# Editing a minibinder against a BFN domain-containing protein

The starting design is a 94-residue minibinder, aimed at what may be one domain of a BFN domain-containing protein from unclassified Armatimonadota.

Target sequence: MGELVEVQVEGVFAAENNGNISRFVLVTDGERRLPIMIGPYEASAISLALEGTHPDRPMTHDLLRNIVDKLGATLTRVVIDDLWNGTYYAKLYFRTDKEEMEIDSRPSDAIALSIRFGSTILVSDGILETGLEE

Starting design: EEEEDLEELFEGFFAPAKKVGKGTFRVSFTLPESVKKNEEKGLKALITLAKFLIKILRRDDDDDGDDDNEEAIEELEKILDYFEIKLKELRRRR

Computed backbone of the complex, before any changes:
Amino acid sequence: MGELVEVQVEGVFAAENNGNISRFVLVTDGERRLPIMIGPYEASAISLALEGTHPDRPMTHDLLRNIVDKLGATLTRVVIDDLWNGTYYAKLYFRTDKEEMEIDSRPSDAIALSIRFGSTILVSDGILETGLEE
Amino acid sequence: EEEEDLEELFEGFFAPAKKVGKGTFRVSFTLPESVKKNEEKGLKALITLAKFLIKILRRDDDDDGDDDNEEAIEELEKILDYFEIKLKELRRRR
Repeated sequence: MGELVEVQVEGVFAAENNGNISRFVLVTDGERRLPIMIGPYEASAISLALEGTHPDRPMTHDLLRNIVDKLGATLTRVVIDDLWNGTYYAKLYFRTDKEEMEIDSRPSDAIALSIRFGSTILVSDGILETGLEE
Repeated sequence: EEEEDLEELFEGFFAPAKKVGKGTFRVSFTLPESVKKNEEKGLKALITLAKFLIKILRRDDDDDGDDDNEEAIEELEKILDYFEIKLKELRRRR
């Protein structure tokens, strides 16, 4: 159990090399940075949320937010940590009338939802060692 | 006017596909407004991007038959050097 550090999304990136496309989202605490590999659908969901674009077609994450809202809950924070060999996992923390609920999630979905809710993104301090540091 | 728009900088290096060996290399991105408006924050993000891509390409470069990665790495190293110089220039104003 490591310390949790608040991070913000710094961008969504796609790199194409000889027809192979890798996509990732970058999060930072202002000093250290963590790239997280994501799929194309999740990259689109995060990009649209970052741009503030409201497409005519609701995306899955917009539907999820609407469902959560209608059920009287809100997403208070998400936590991202290393599961195994650089594979990350996330937990969503939803608050209802009296209690919080914890739901497992992919980091990409957690980030897409957190931007839509305006929720805090927390990352285990131990996995923030990548980026500008050597 | 002293501070450069990050999208202009990146457009010069990444927006069109670049030839690297027999293939092409291109990076696209979406940055939130807070990053676009803060050149230092954006440069740090782009520096991290370049370092991460170099790391990925070097892992894949164990194989003899993939010389295309070497040219992409070389381009990324030039871009990394340029952004680190720009970051140093920004920090001197402080």

All structures and outcomes here are computed predictions, with nothing measured in the laboratory.

The binder's strand and the loop before it pair with the target's backbone from Val12 to Asn18. Its third helix lies across the target's sheet, covering Phe13 and Phe24 and reaching the loop residue Leu132. Each variant edits the parent, the best design so far.

## Arginine in place of Lys41 and Lys44

In the binder's third helix, Lys41 touches target Glu10, and Lys44 touches target Arg33 and Leu132. Judged against the parent, two arginines confer no clear change in predicted binding, and the lysines stay.

Arg41 forms a salt bridge with target Glu10. Arg44 hydrogen-bonds to the backbone of target Glu31 but sits near the like-charged Arg33, while binder Lys51 loses its hydrogen bond to target Leu132. Gains and costs may cancel.

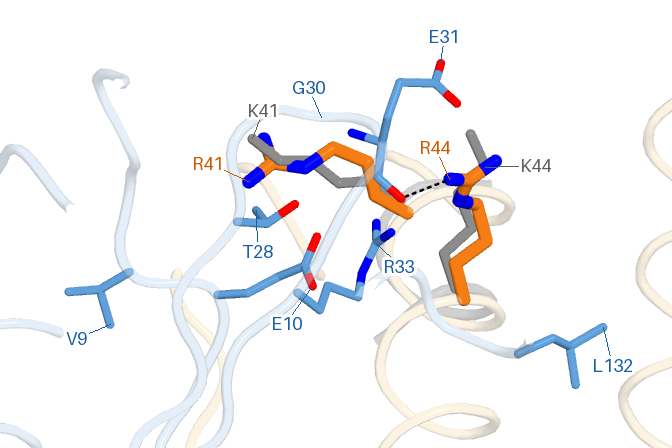
Arginine at 41 and 44 near target Glu10, Glu31 and Arg33, with old side chains gray, new ones orange and target residues blue. Only one of the repeated predictions is pictured each time, with dashes for its possible hydrogen bonds; some don't hold up in repeat predictions, and the text doesn't count them.

## Tyrosine in place of Phe25

Phe25, on the binder's strand, rests against target Asn17. The tyrosine variant, modelled with the target, is seemingly a weaker binder and is dropped. Its placement is too uncertain to show why one added hydroxyl matters.

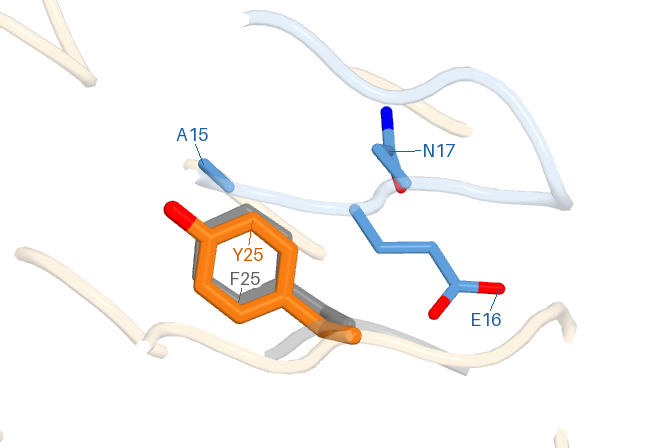
Tyrosine at 25 near target Glu16 and Asn17.

## Tyrosine in place of Lys41

Lys41 lies against target Glu10. Tyrosine, placed in the parent, shifts predicted binding unfavorably and is discarded. No reliable arrangement emerges, but this acidic neighborhood may prefer a flexible, positive side chain to a neutral ring.

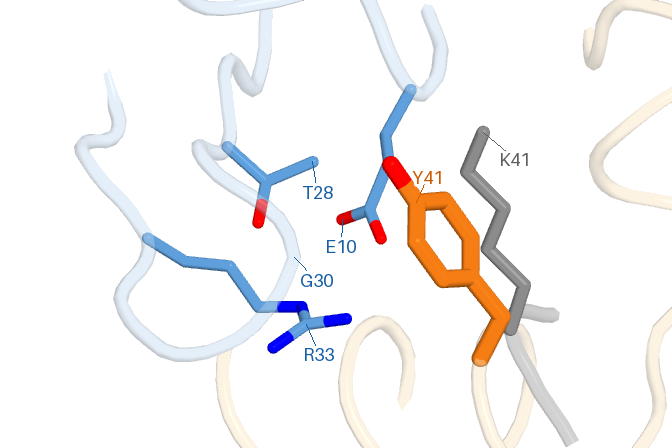
Tyrosine at 41 near target Glu10 and Arg33.

## Glutamine in place of Ala45

One helical turn along, binder Ala45 also touches target Glu10. The likely effect of glutamine is weaker predicted binding, so alanine stays. The docking is uncertain, though a long side chain may not fit between helix and sheet.

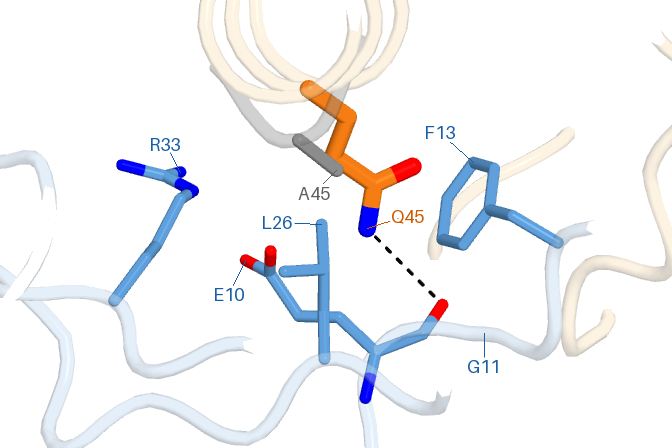
Glutamine at 45 near target Glu10, Phe13 and Leu26.

## Proline in place of Phe29, tyrosine in place of Lys44

Binder Phe29 leans from the strand onto target Phe13, while Lys44 meets target Arg33 and Leu132. Introduced together, the edits impair predicted binding, and neither is kept. The complex has no dependable model. Proline generally disrupts strands, but either edit could be responsible.

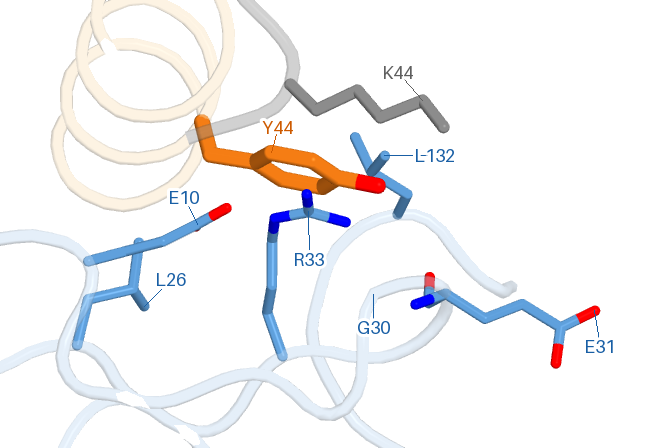
Tyrosine at 44 near target Arg33 and Leu132, with the variant overlaid on the parent's pose.

## Tyrosine in place of Leu57

Leu57, in the binder's third helix, touches target Asn17. Tyrosine appears to boost predicted binding, and this variant becomes the parent.

Tyr57 keeps that contact, although binder Lys51 loses its hydrogen bond to the target backbone. A broad ring with a polar tip may suit the asparagine amide better than leucine does.

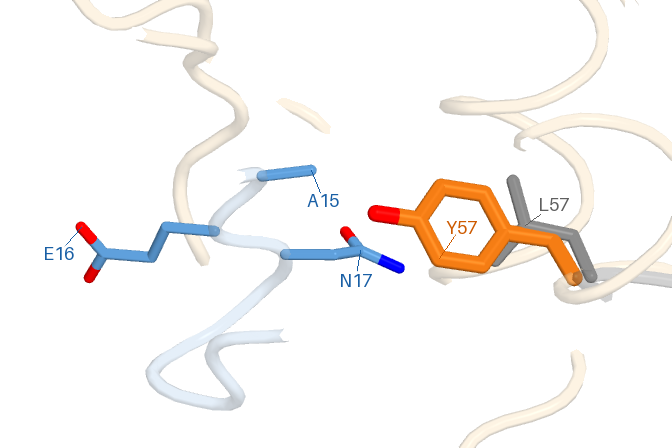
Tyrosine at 57 near target Glu16 and Asn17.

## Serine in place of Thr24 and Pro32

These binder loop residues flank the strand: Thr24 hydrogen-bonds with target Asn18, and Pro32 touches target Glu10 and Leu50. Against the parent, the serines confer improved predicted binding, and both carry forward.

Ser24 preserves the bonds to target Asn18. Ser32 hydrogen-bonds to the backbone of target Val9 and Glu10, pairing backbone to backbone with the latter. Binder Ala45 and Thr48 ease away from target Glu10 and Leu26. Serine has the backbone NH that proline lacks, so longer strand pairing is a plausible cause, though neither edit is tested alone.

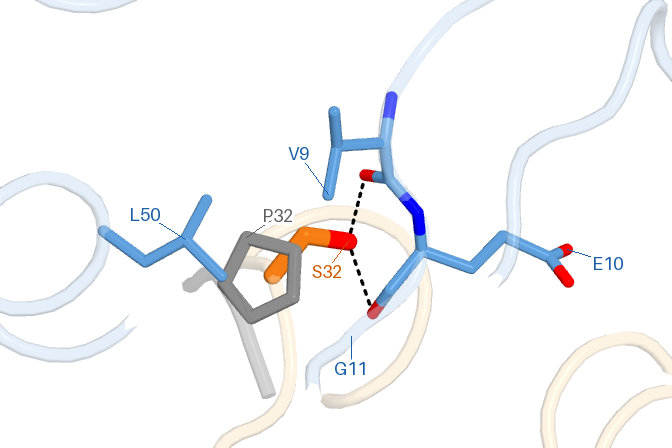
Serine at 32 near target Val9, Glu10 and Leu50.

## Arginine in place of Ala45

Binder Ala45 now only grazes target Glu10, Leu26 and Arg33. The arginine variant is a far weaker binder in the model and is set aside. Without a trustworthy pose, crowding is only a guess, though it fits the glutamine result; repulsion from target Arg33 could add to it.

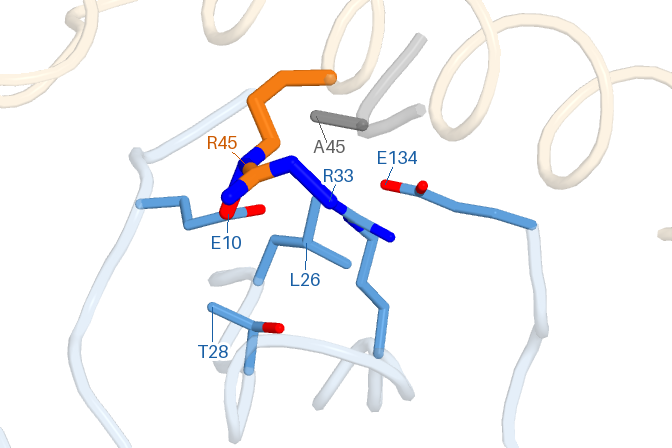
Arginine at 45 near target Glu10, Leu26 and Arg33.

## Aspartate in place of Ser28

Binder Ser28 pairs with target Ala14 through its backbone. Aspartate leaves predicted binding about where it was and is not adopted.

The pairing survives, and binder Asp68 gains a hydrogen bond to target Asn18. A contact made by the backbone probably depends little on this side chain.

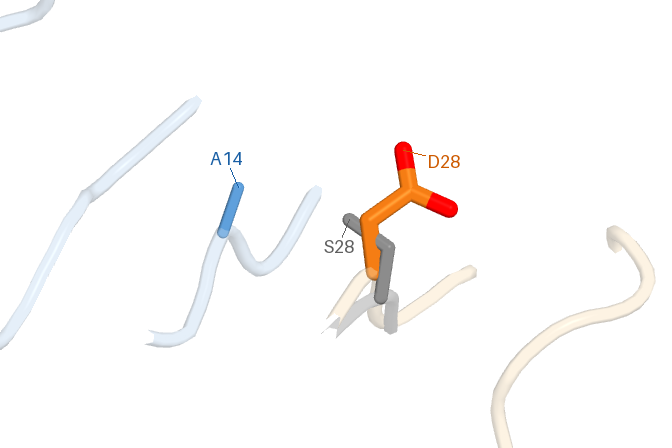
Aspartate at 28 beside target Ala14.

## Glutamate in place of Leu53

Leu53, on the binder's third helix, nestles against target Ala15 and Phe24. With glutamate, binding is expected to get much weaker, so leucine stays. The binder's position becomes uncertain, plausibly because burying a charge against nonpolar groups is costly.

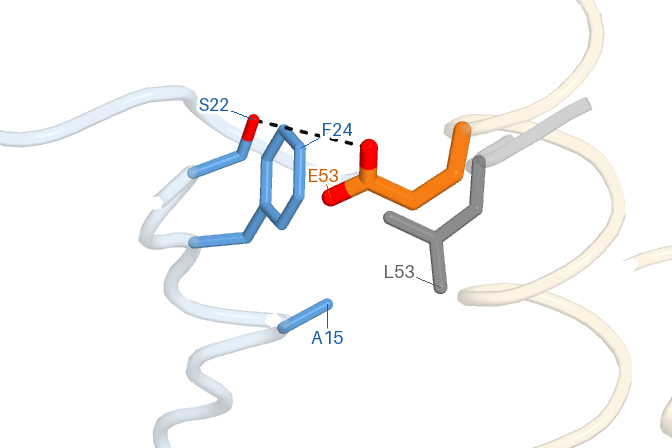
Glutamate at 53 near target Ala15, Ser22 and Phe24.

## Tyrosine in place of Leu53

At the same site over target Ala15 and Phe24, tyrosine severely impairs predicted binding and is not kept.

Tyr53 retains both contacts, touches target Ser22, and hydrogen-bonds to the backbone of target Ala15 and Ser22. These additions do not explain the loss. Taken with glutamate, the result suggests a preference for a moderately sized, nonpolar side chain.

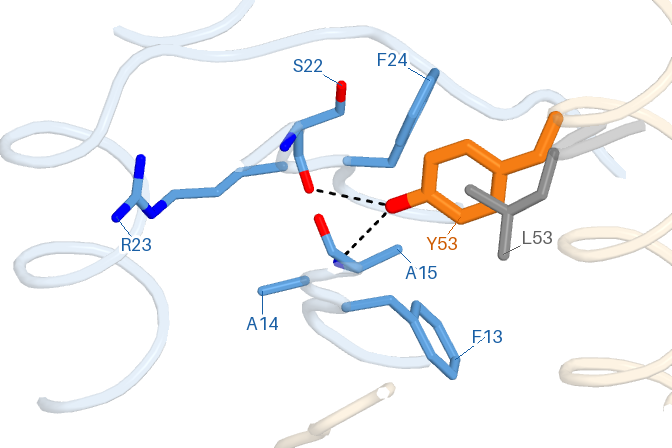
Tyrosine at 53 among target Ala15, Ser22 and Phe24.

## Threonine in place of Ala45

The parent's Ala45 still only brushes target Glu10, Leu26 and Arg33. Threonine appears to strengthen predicted binding and joins the parent.

Thr45 presses against target Glu10 and hydrogen-bonds to it. Binder Thr48 regains target Leu26, while Lys44 leaves target Arg33. Threonine seems short enough to fit where glutamine and arginine may not, yet able to reach the carboxylate.

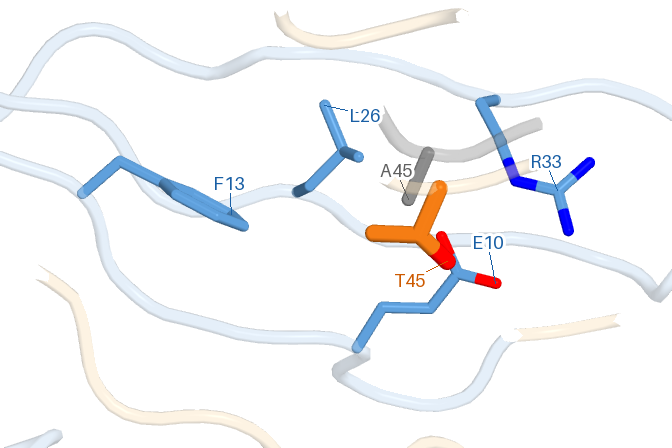
Threonine at 45 near target Glu10, Phe13 and Leu26.

## Leucine in place of Phe29

Binder Phe29 rests on target Phe13. Compared with the parent, leucine confers diminished predicted binding, so phenylalanine remains.

Leu29 still reaches target Phe13, and binder Phe25 picks up contact with target Asn17. No lost contact explains the decline, but an aromatic ring may cover this surface better.

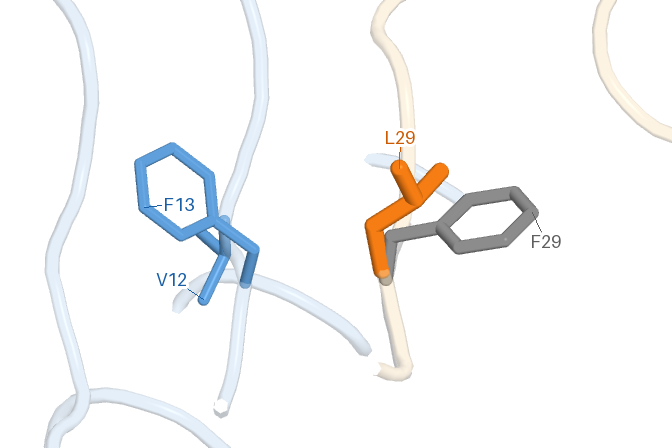
Leucine at 29 near target Val12 and Phe13.

## Arginine in place of Lys41

Binder Lys41 still touches target Glu10. The variant with arginine here alone is seemingly no different in the model, and lysine stays.

Arg41 only skims target Glu10 and Arg33, without the earlier salt bridge, and binder Leu53 slips off target Phe24. Either positive side chain appears acceptable.

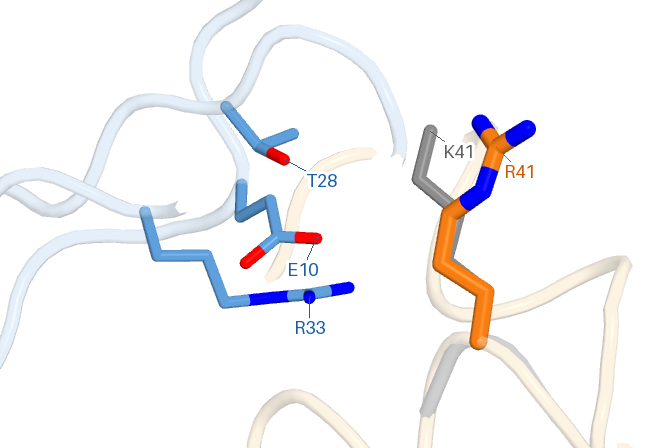
Arginine at 41 near target Glu10 and Arg33.

## Isoleucine in place of Phe52

Phe52, in the binder's third helix, covers target Phe24, Pro35, Met37 and Leu132. Isoleucine leaves predicted binding roughly unchanged and is not taken up.

Ile52 loses target Met37 but holds the rest, suggesting that this patch needs hydrophobic cover more than it needs a ring.

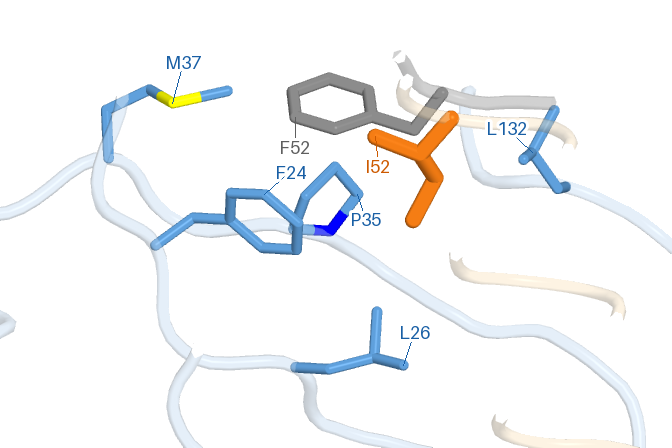
Isoleucine at 52 among target Phe24, Pro35, Met37 and Leu132.

## Alanine in place of Leu49

Binder Leu49 points from the same helix at target Phe13 and Phe24. The likely effect of alanine is stronger predicted binding, and the edit carries forward.

Ala49 still touches both rings, and binder Thr45 and Leu46 now reach target Phe13, though Ser24 loses a hydrogen bond to target Asn18. The smaller side chain probably lets the helix settle closer to the sheet.

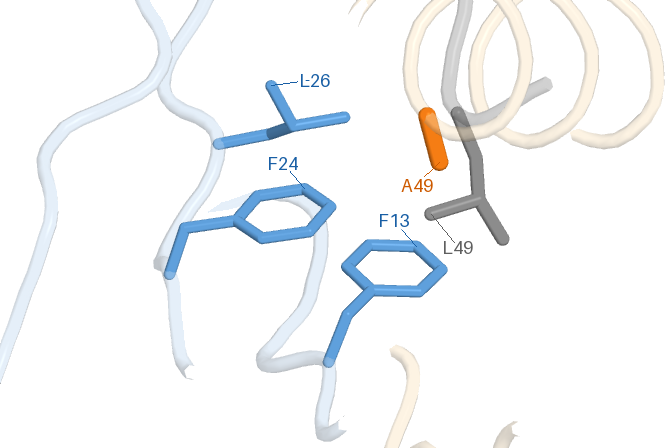
Alanine at 49 near target Phe13 and Phe24.

## Lysine in place of Arg91

Arg91, in the binder's fourth helix, has no lasting contact with the target. Lysine has no clear effect on predicted binding, and arginine stays. Lys91 makes no lasting contact either, which probably explains the indifference.

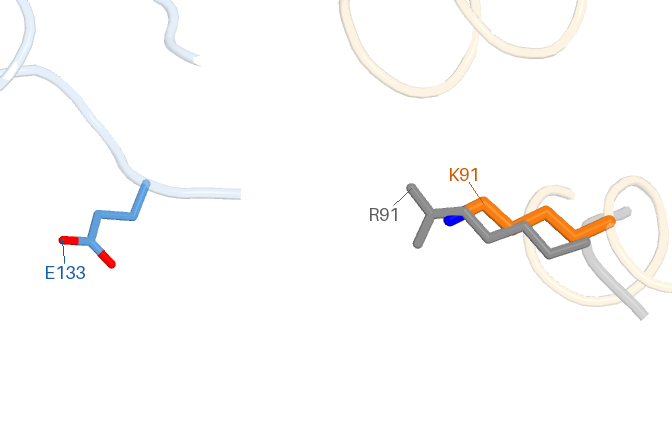
Lysine at 91 with target Glu133.

## The resulting design

The best design has serine in place of Thr24 and Pro32, threonine in place of Ala45, alanine in place of Leu49 and tyrosine in place of Leu57. It is predicted to bind far better than the starting design, with a confidently modelled interface.

Final design: EEEEDLEELFEGFFAPAKKVGKGSFRVSFTLSESVKKNEEKGLKTLITAAKFLIKIYRRDDDDDGDDDNEEAIEELEKILDYFEIKLKELRRRR

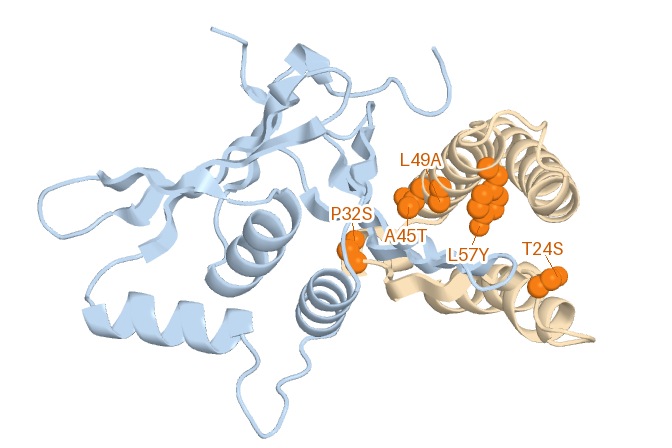
The whole final complex, with the target pale blue, the binder pale orange and side chains that differ from the start as orange spheres.

## What this target wants from a binder

The predictions favor a binder strand paired with the target's backbone from Glu10 to Asn18. Serine at binder position 32, introduced alongside Ser24, extends that pairing, and phenylalanine at 29 is preferred over leucine against target Phe13.

On the binder's helix, they favor small side chains close to the sheet: threonine at 45 to hydrogen-bond with target Glu10, and alanine at 49 over target Phe13 and Phe24. Further along, they favor hydrophobic cover at 52, leucine at 53, and tyrosine at 57 against target Asn17. Binder positions 28 and 91 tolerate the edits tried, and 41 accepts lysine or arginine.

They disfavor long side chains at binder position 45, glutamate or tyrosine at 53, tyrosine at 25 or 41, and proline at 29 combined with tyrosine at 44. A new hydrogen bond or salt bridge does not by itself ensure better predicted binding.